# Shaping a minibinder against a Flavobacterium DUF2807 protein

The target is a DUF2807 domain-containing protein from Flavobacterium, possibly just one domain of it: MKNAVRVLCIAMCSMLAHAQEKRNPGHFTGIDVRGSFNVVLSKGKEGVAIYADKSALEHIKTEVSNGVLALFVEGTHRIKGNVKIEVSYETLAQIILNGSGDITTEGTINTEDLKVQLIGSGDIALTVEARNVKASLDGSGDITLQGKATNLSAGVTGSGNLLAGRLKSGNVQAAVVGSGDCTVFASEAIRARVEGSGDISYYGNPATEDTKVSGSGSIDKK

The starting design is a 92-residue minibinder: SSVRYFLRNLSPDTYSMLVELRSKIKKVIKNSDDDDEDDEERKEYLKEMLSEAEFLISIMETGKVDDEERAEKAFENAFDLIMLYANLNSED

The predicted pose of the binder on its target:
């Protein structure tokens, strides 16, 4: 067999520069995504699959501490190319995105309590069935939530958008501080507050409404 | 660690909110009636939130964290601080 053929195959694979790497970092119920990764969450046997440039894989860390799986780039390394990470979870109670990446779900997260936090300019899009959902956004990114919740607490600081109009919720608390926007659905009760220029919109025709605005923003029933 | 990464990405508006929230919580606690039925539960809640806000302010001002797990918990409760700030501002 010719060495030139093997060298050519290796060179062509190197030119594509994308590989799959599987990891088993340990048990977690929380996920902390730092930076610009594209993360997809699905229910299954706990594990991580990373799709990235081969030169990037050795710098991408997947570490569990105190039940939280952290996904980050080691040190100050600059990562070439896009990074996709598939995370399989058994149960989730916490999702954090800190940076400009994305977190999405395949399927529905079923849990009692879910805390969702976005810091920065990235995007989180989740399908959830839970009793309690707490979601907070600090920055310019977007959180999109759909599914069902008994109770929703939703907070925005900055200019981003928290879009939970398709999360069918019973009791809702919503707050916007700054210029961002929040959209929610409340079937039983809503308490909504705006401080600044942002807006809250709510659906669901709740029997109890407690809305107040301080500043130029608005709270609108739809 | 995760706390240093949080500090890099927090908005300036969040720091300003926390500083104003600290002042508003202290004022409400000072004016509360110690003998009232529900004031004691509200006062305990406000003291907890004040502790969270002061801790975060200190970290943001100094850049130093002695208890990383405590700091991570404080950042995870961000919604509670946002909602409290907005509620206190609406009550004047």
């Amino acid at each position: 067999m010719k060495n030139a053929v093997r060298v050519l195959c290796i060179a062509m694979c190197s030119m594509l520069a994308h590989a799959q790497e599987k990891r088993n970092p340990g048990h977690f119920t929380g996920i902390d995504v730092r930076g610009s990764f594209n993360v997809v969450l699905s229910k299954g046997k706990e594990g991580v699959a990373i799709y990235a440039d081969k030169s990037a894989l050795e710098h991408i860390k997947t570490e569990v501490s105190n039940g939280v799986l952290a996904l980050f780039v080691e040190g100050t390394h600059r990562i070439k190319g896009n990074v996709k990470i598939e995370v399989s979870y058994e149960t989730l109670a916490q999702i954090i995105l800190n940076g400009s990446g994305d977190i999405t779900t395949e399927g529905t997260i079923n849990t009692e309590d879910l805390k969702v936090q976005l810091i920065g300019s990235g995007d989180i899009a989740l399908t959830v069935e839970a009793r309690n959902v707490k979601a907070s956004l600090d920055g310019s990114g977007d959180i999109t939530l759909q599914g069902k919740a008994t109770n929703l607490s939703a907070g925005v600081t900055g200019s981003g958008n928290l879009l939970a109009g398709r999360l069918k919720s019973g009791n809702v608390q919503a707050a916007v501080v700054g210029s961002g926007d929040c959209t929610v659905f409340a079937s039983e009760a809503i308490r909504a507050r705006v401080e600044g220029s942002g807006d809250i919109s709510y659906y669901g025709n709740p029997a109890t409404e407690d809305t107040k605005v301080s500043g130029s923003g608005s709270i609108d029933k739809k | 660690s995760s706390v240093r990464y949080f500090l890099r990405n927090l908005s300036p508006d969040t720091y300003s909110m926390l500083v104003e929230l600290r002042s508003k919580i202290k004022k409400v606690i000072k004016n509360s009636d110690d003998d009232d039925e529900d004031d004691e539960e509200r006062k305990e809640y406000l003291k907890e939130m004040l502790s969270e806000a002061e801790f975060l302010i200190s970290i943001m001002e100094t850049g130093k964290v002695d208890d990383e797990e405590r700091a991570e918990k404080a950042f995870e409760n961000a919604f509670d601080l946002i909602m409290l700030y907005a509620n206190l501002n609406s009550e004047d």

All structures and binding changes described here are computed predictions, not measurements.

## The binder's N-terminal segment and the end of helix 4

What happens with Phe6Ser + Ser11Arg + Thr14Lys, spread over the binder's helix 1, the following loop and helix 2? This variant is predicted to bind more weakly, and the starting sequence remains the working design. Originally, Phe6 rests against target Ile96, Asn98 and Ile119, while Ser11 and Thr14 hydrogen-bond to target Asp138. The variant cannot be placed reliably on the target, so its contacts are unknown and no single substitution can be blamed.

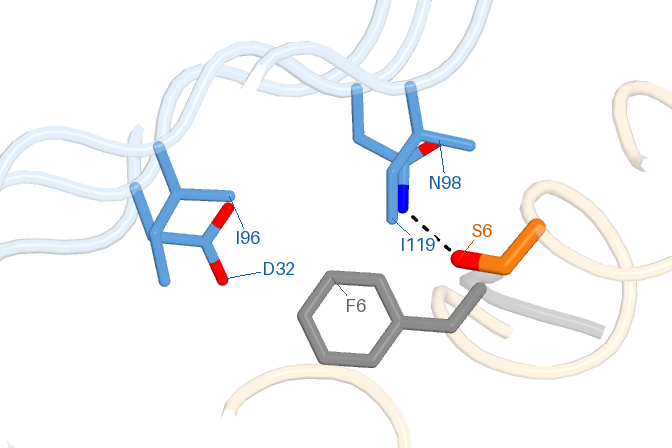
Phe6Ser near target Asp32, Ile96, Asn98 and Ile119, with the old side chain gray, the new one orange and target residues blue, as in all close-ups. Here and below, any dashes link polar atoms that lie close in one sampled model; the text goes by what most predictions agree on, which may be fewer bonds.

How does Ala86Glu, in binder helix 4, fare? It comes out far behind in the prediction and is dropped. Ala86 lies against target Arg193, which might seem to invite a negative charge, yet the glutamate variant finds no dependable binding position. One possible reading is that there is too little room here for a longer side chain.

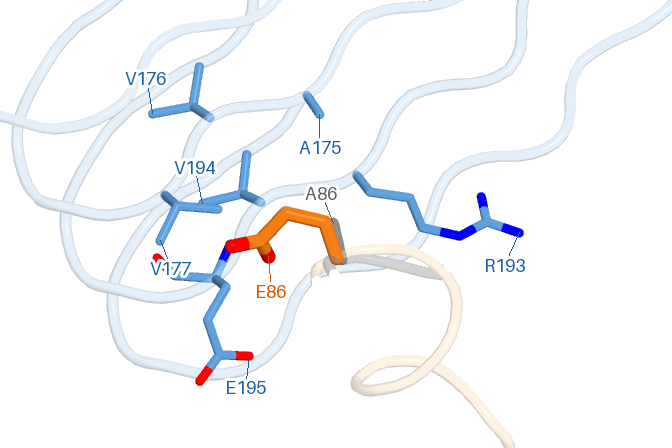
Ala86Glu laid onto the earlier design's pose, beside target Ala175, Val177, Arg193 and Glu195.

What about Asn87Glu, one position along? This variant is predicted to bind much more tightly and becomes the working design. Asparagine's hydrogen bond to target Arg191 turns into a salt bridge, a pairing of opposite charges that probably drives the gain. Elsewhere, binder Glu76 trades a backbone hydrogen bond to target Lys115 for a salt bridge, and binder Met83 reaches Arg191. Binder Phe75 and Asp80 lose their bonds to target Gln117 and Lys134, respectively.

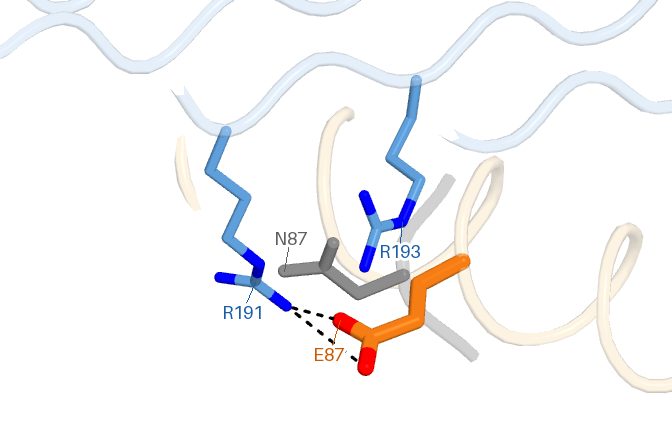
Asn87Glu with target Arg191 and Arg193.

Back in helix 1, what does Asn9Trp do? Predicted binding is much weaker, so the asparagine stays. It sits against target Asn98, whereas tryptophan only grazes Asn98 and Ile119, and binder Met83 slips off target Arg191. The large ring seems to find no snug fit: extra surface is of little use unless it meets the target.

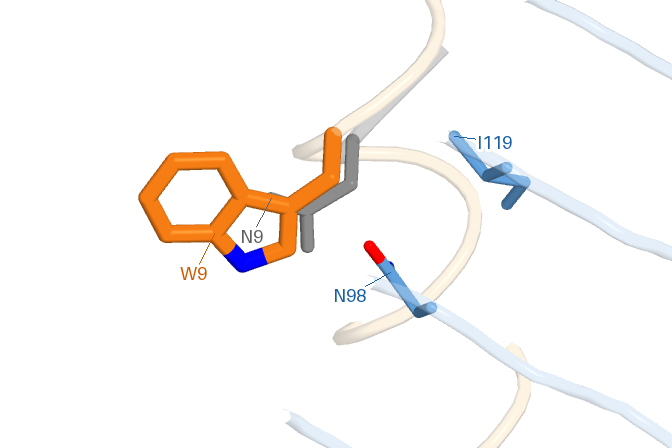
Asn9Trp beside target Asn98 and Ile119.

Where does Ala86Leu leave the design? Far behind in the prediction, and alanine is kept. Leucine retains the contact with target Arg193 and adds target Ala175, but the binder shifts, and in helix 1 Ser2 loses target Asp32 and Phe6 loses target Ile96, although other contacts form. Since both a charged and a hydrophobic replacement do badly at position 86, size is the likely problem.

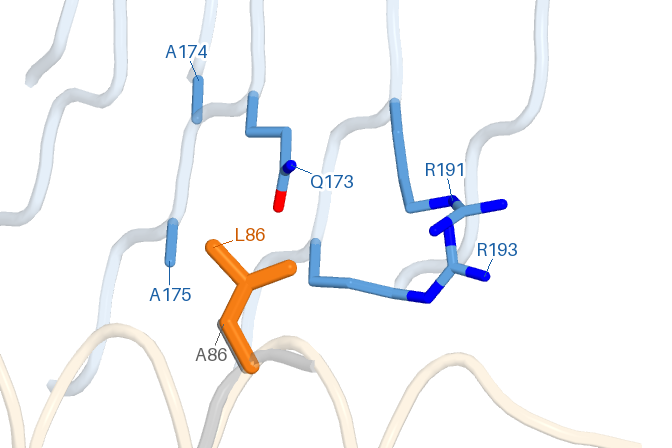
Ala86Leu with the old binder laid onto the new pose, near target Gln173, Ala175, Arg191 and Arg193.

## Helix 1 and the middle of helix 4

What comes of Phe6Asn + Asn9Ser + Glu76Asp? The combination is predicted to bind more tightly, and all three substitutions enter the working design. Where Phe6 leaned on target Ile96, Gln117 and Ile119, Asn6 hydrogen-bonds to target Asp32 and Asn98. Ser9 turns a simple contact with Asn98 into a hydrogen bond, and Asp76 preserves the salt bridge to target Lys115. Binder Phe75 also gains contact with Ile119 and a backbone hydrogen bond to Gln117. Small polar side chains plausibly suit this polar patch, but the credit belongs to the set.

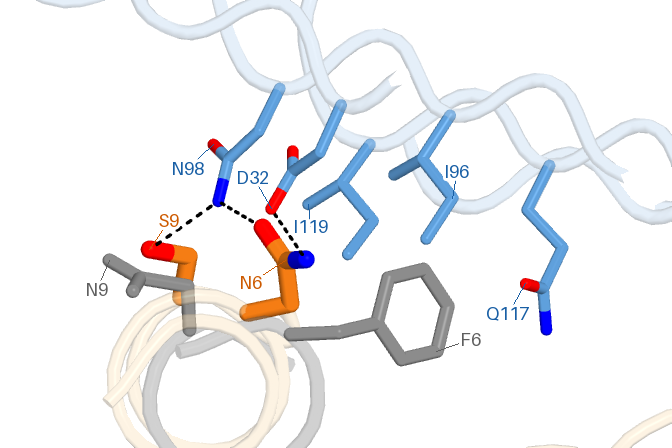
Phe6Asn + Asn9Ser among target Asp32, Ile96, Asn98, Gln117 and Ile119.

How does helix 4 respond to Phe79Lys? The variant comes out behind in the prediction and is set aside. Phe79 spreads over target Ser153, Ala154, Gly155 and Gln173, small residues for the most part, which leave a flat surface for a ring. Lysine hydrogen-bonds to Ser153 but covers less of that surface. It also brings a positive charge against target Lys134, which may be why binder Asp80 loses its salt bridge to that residue.

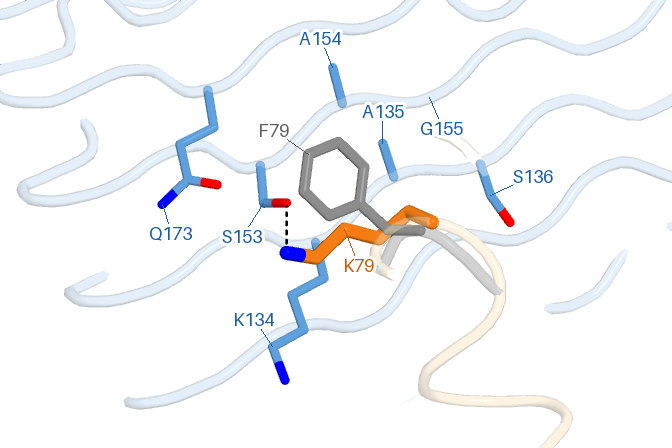
Phe79Lys with target Lys134, Ser153, Ala154, Gly155 and Gln173.

## Around target Asp138 and Asn98

What is the effect of Thr14Met in binder helix 2? Predicted binding is about the same, and the working design keeps threonine. Methionine gives up the hydrogen bond to target Asp138 and instead lies against Asp138 and target Thr157. Binder Ile82 gains contacts, while binder Ser2 and Tyr5 lose their hold on target Arg34. The hydrogen bond at position 14 therefore appears replaceable.

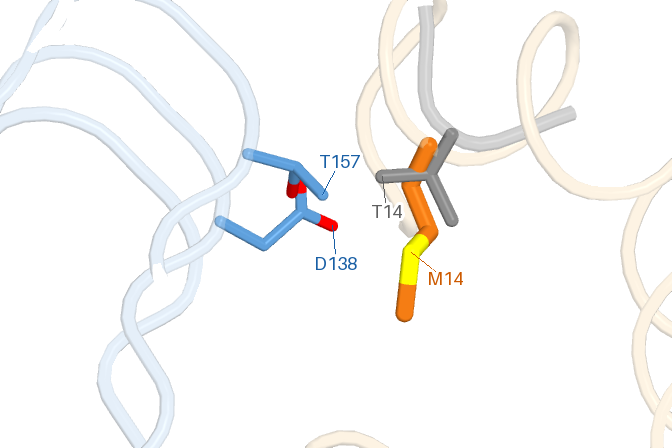
Thr14Met next to target Asp138 and Thr157.

And Asn6Arg + Thr14Ser + Glu87Asp? Together they come out level in the prediction, and none is adopted. Arg6 leaves target Asp32 and Asn98 to lie along target Ile96 and Ile119 and hydrogen-bond to target Gln117. Ser14 still bonds to target Asp138, and Asp87, like the glutamate before it, pairs with target Arg191 and Arg193. Much of the chemistry is preserved, though gains and losses could be cancelling.

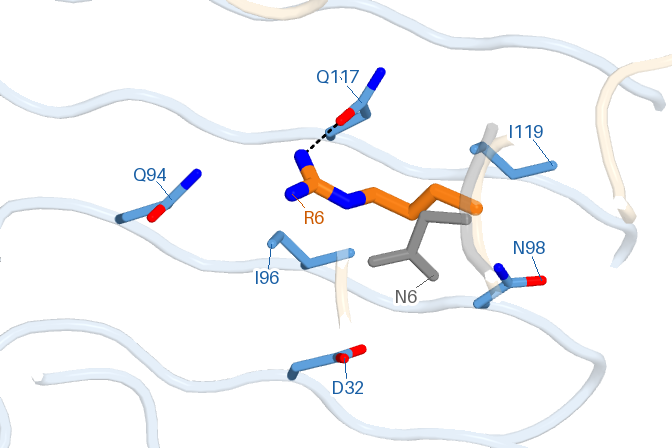
Asn6Arg with target Asp32, Gln94, Ile96, Asn98, Gln117 and Ile119.

What does Asn6Leu do on its own? It is predicted to bind more weakly, so Asn6 remains. Leucine nestles against target Ile96 and Ile119 but cannot make asparagine's hydrogen bonds to target Asp32 and Asn98. Binder Phe75 also loses Ile96 and its backbone bond to target Gln117. Hydrophobic contact alone apparently does not repay the lost polar interactions.

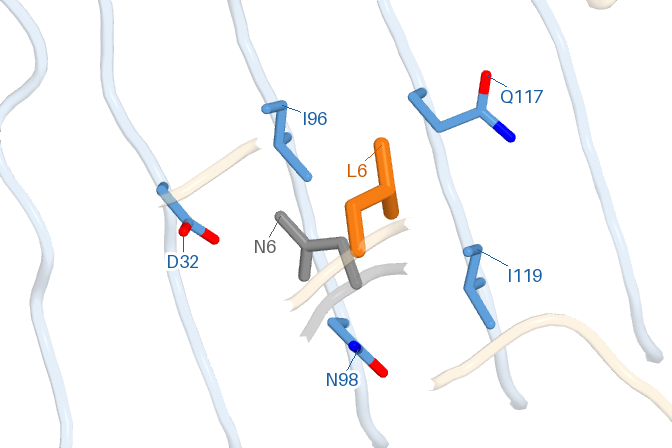
Asn6Leu near target Asp32, Ile96, Asn98, Gln117 and Ile119.

How do the substitutions Ser11Arg + Asp13Tyr + Asn89Arg play out? They come out behind in the prediction and are discarded. Asp13 hardly reaches target Thr157, whereas Tyr13 covers it along with target Gly158, Val177 and Gly178, hydrogen-bonding to the Gly178 backbone. Arg89 adds a salt bridge to target Glu195, which Asn89 only touches. Arg11 keeps the backbone hydrogen bond to target Asp138 but loses the one from serine's side chain. That loss may outweigh the additions, although this variant cannot separate them.

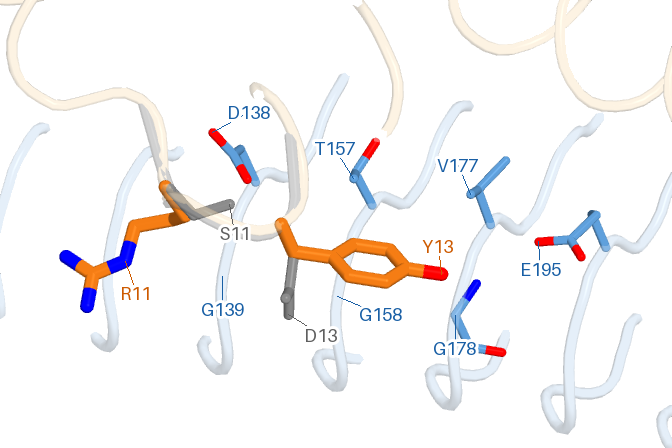
Asp13Tyr + Ser11Arg with target Asp138, Thr157, Gly158, Val177 and Gly178.

What follows from Ser11Ala alone, in the binder's loop? The design is predicted to bind far more weakly, and serine is retained. Ser11 holds target Asp138 through both backbone and side chain, while alanine merely brushes Asp138 and target Ile119. The binder shifts, its Asp13 comes close to the like-charged Asp138, and its Ser2 and Tyr5 part from target Arg34. The serine hydroxyl seems to anchor the loop, which also fits the setbacks of both variants containing Arg11.

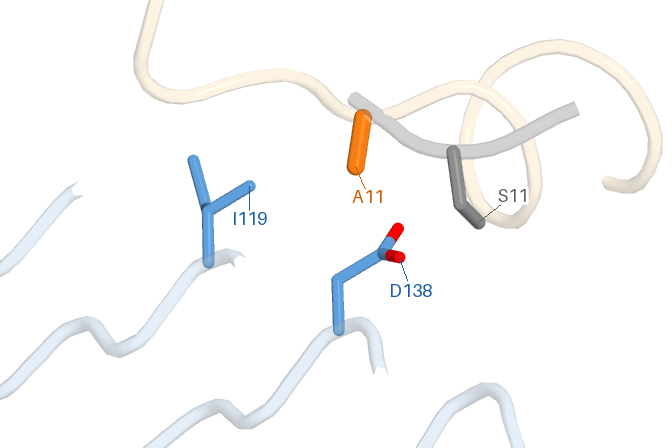
Ser11Ala beside target Ile119 and Asp138.

What about Thr14Ser by itself? The prediction hardly changes, and the working design stays as it is. Serine keeps a hydroxyl and with it the hydrogen bond to target Asp138, so threonine's extra methyl group seems to contribute little.

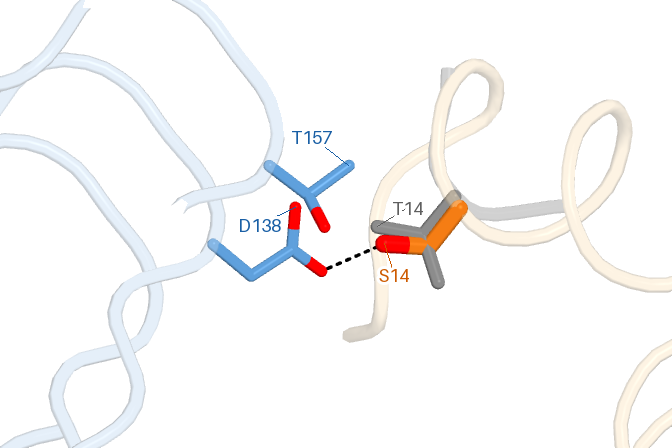
Thr14Ser with target Asp138 and Thr157.

How does Ser9Phe turn out in helix 1? It comes out about even in the prediction and is not carried forward. The ring rests on target Asn98 in place of serine's hydrogen bond, while binder Tyr5 loses contact with Asn98. Position 9 can evidently take some bulk. Tryptophan's poor showing may reflect its still larger ring or the different neighbors it had then, including binder Phe6.

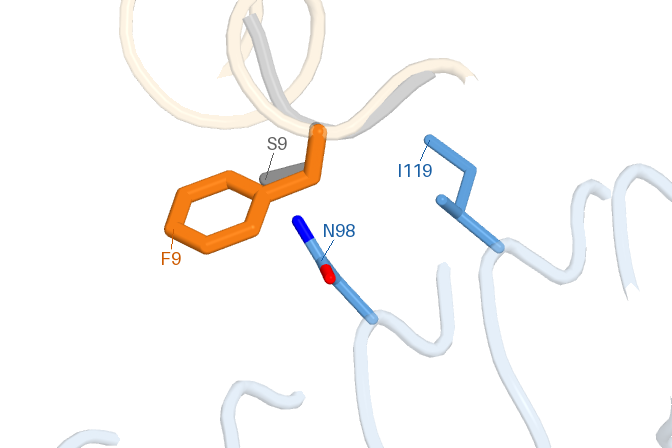
Ser9Phe near target Asn98 and Ile119.

## Along helices 2 and 4

What does Asp80Glu bring to binder helix 4? This variant is predicted to bind more tightly and becomes the working design. Both acids form a salt bridge with target Lys134, and binder Met83 now also touches target Arg191. Glutamate's longer reach and greater liking for helices may help. The Met83 contact also appears with Thr14Ser, without benefit, so the contacts alone do not explain the gain.

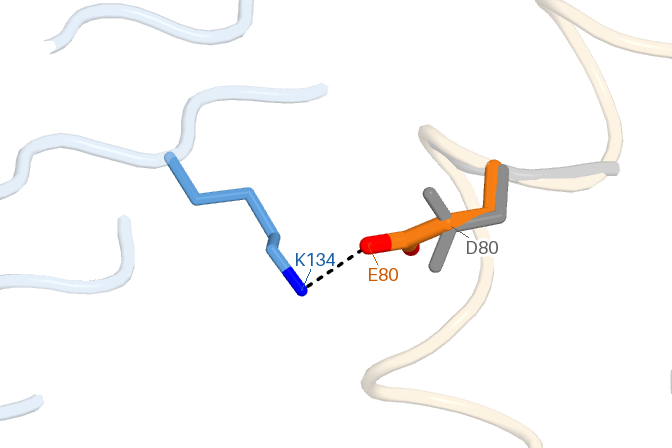
Asp80Glu with target Lys134.

What changes with Val28Ala, further along helix 2? Predicted binding is essentially unaltered, and valine stays. Neither side chain makes lasting contact with the target, so the substitution has little direct bearing on the interface.

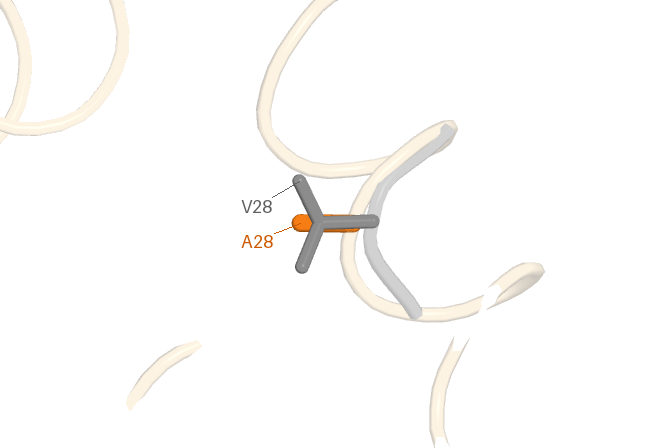
Val28Ala, with no target residue close enough to be drawn.

How does Ile82Tyr fare in helix 4? It comes out far behind in the prediction and is not kept. Isoleucine fits against target Gly155 and Ala175, while tyrosine leaves them for target Thr157. Binder Phe75 loses target Ile96, and binder Asp76 and Phe79 lose contacts with target Lys134. The ring is probably too long for this spot and unsettles the helix's fit.

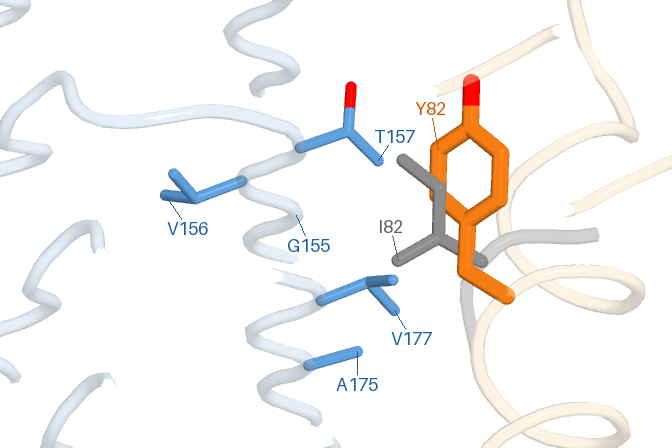
Ile82Tyr among target Gly155, Val156, Thr157, Ala175 and Val177.

## The interface as a whole

The best design carries Phe6Asn + Asn9Ser + Glu76Asp + Asp80Glu + Asn87Glu. It is predicted to bind much more tightly than the start, with a confidently modelled interface.

Its sequence is: SSVRYNLRSLSPDTYSMLVELRSKIKKVIKNSDDDDEDDEERKEYLKEMLSEAEFLISIMETGKVDDEERAEKAFDNAFELIMLYAELNSED

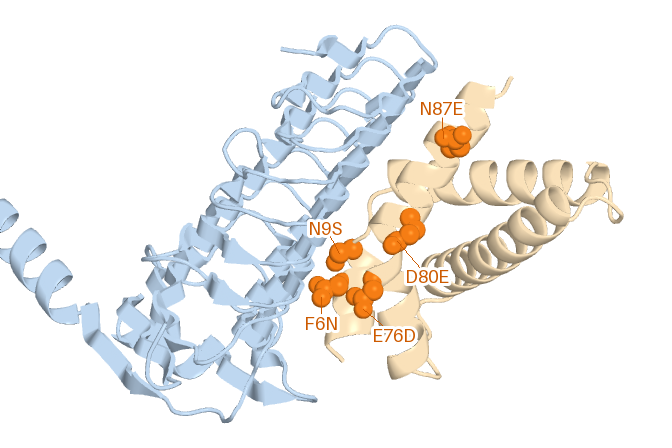
The whole final complex, with the target pale blue, the binder pale orange and side chains that differ from the start as orange spheres.

The predictions favor a binder whose helix 4 lays hydrophobic side chains across the target's strands and flanks them with acids. Binder Phe79, Ile82 and Met83 cover the small residues around target Gly155 and Ala175, and binder Phe75 covers target Ile96 and Ile119. Binder Asp76, Glu80 and Glu87 pair with target Lys115, Lys134 and the Arg191–Arg193 pair, respectively. The charge at position 87 brings the largest predicted gain.

At the binder's other end, the predictions favor polar partners: Ser11 for target Asp138, and Asn6 for target Asp32 and Asn98. Binder positions 9 and 14 are more forgiving. The changes to avoid in the binder are enlarging Ala86, removing the Ser11 hydroxyl, and placing leucine at 6, tryptophan at 9, lysine at 79 or tyrosine at 82.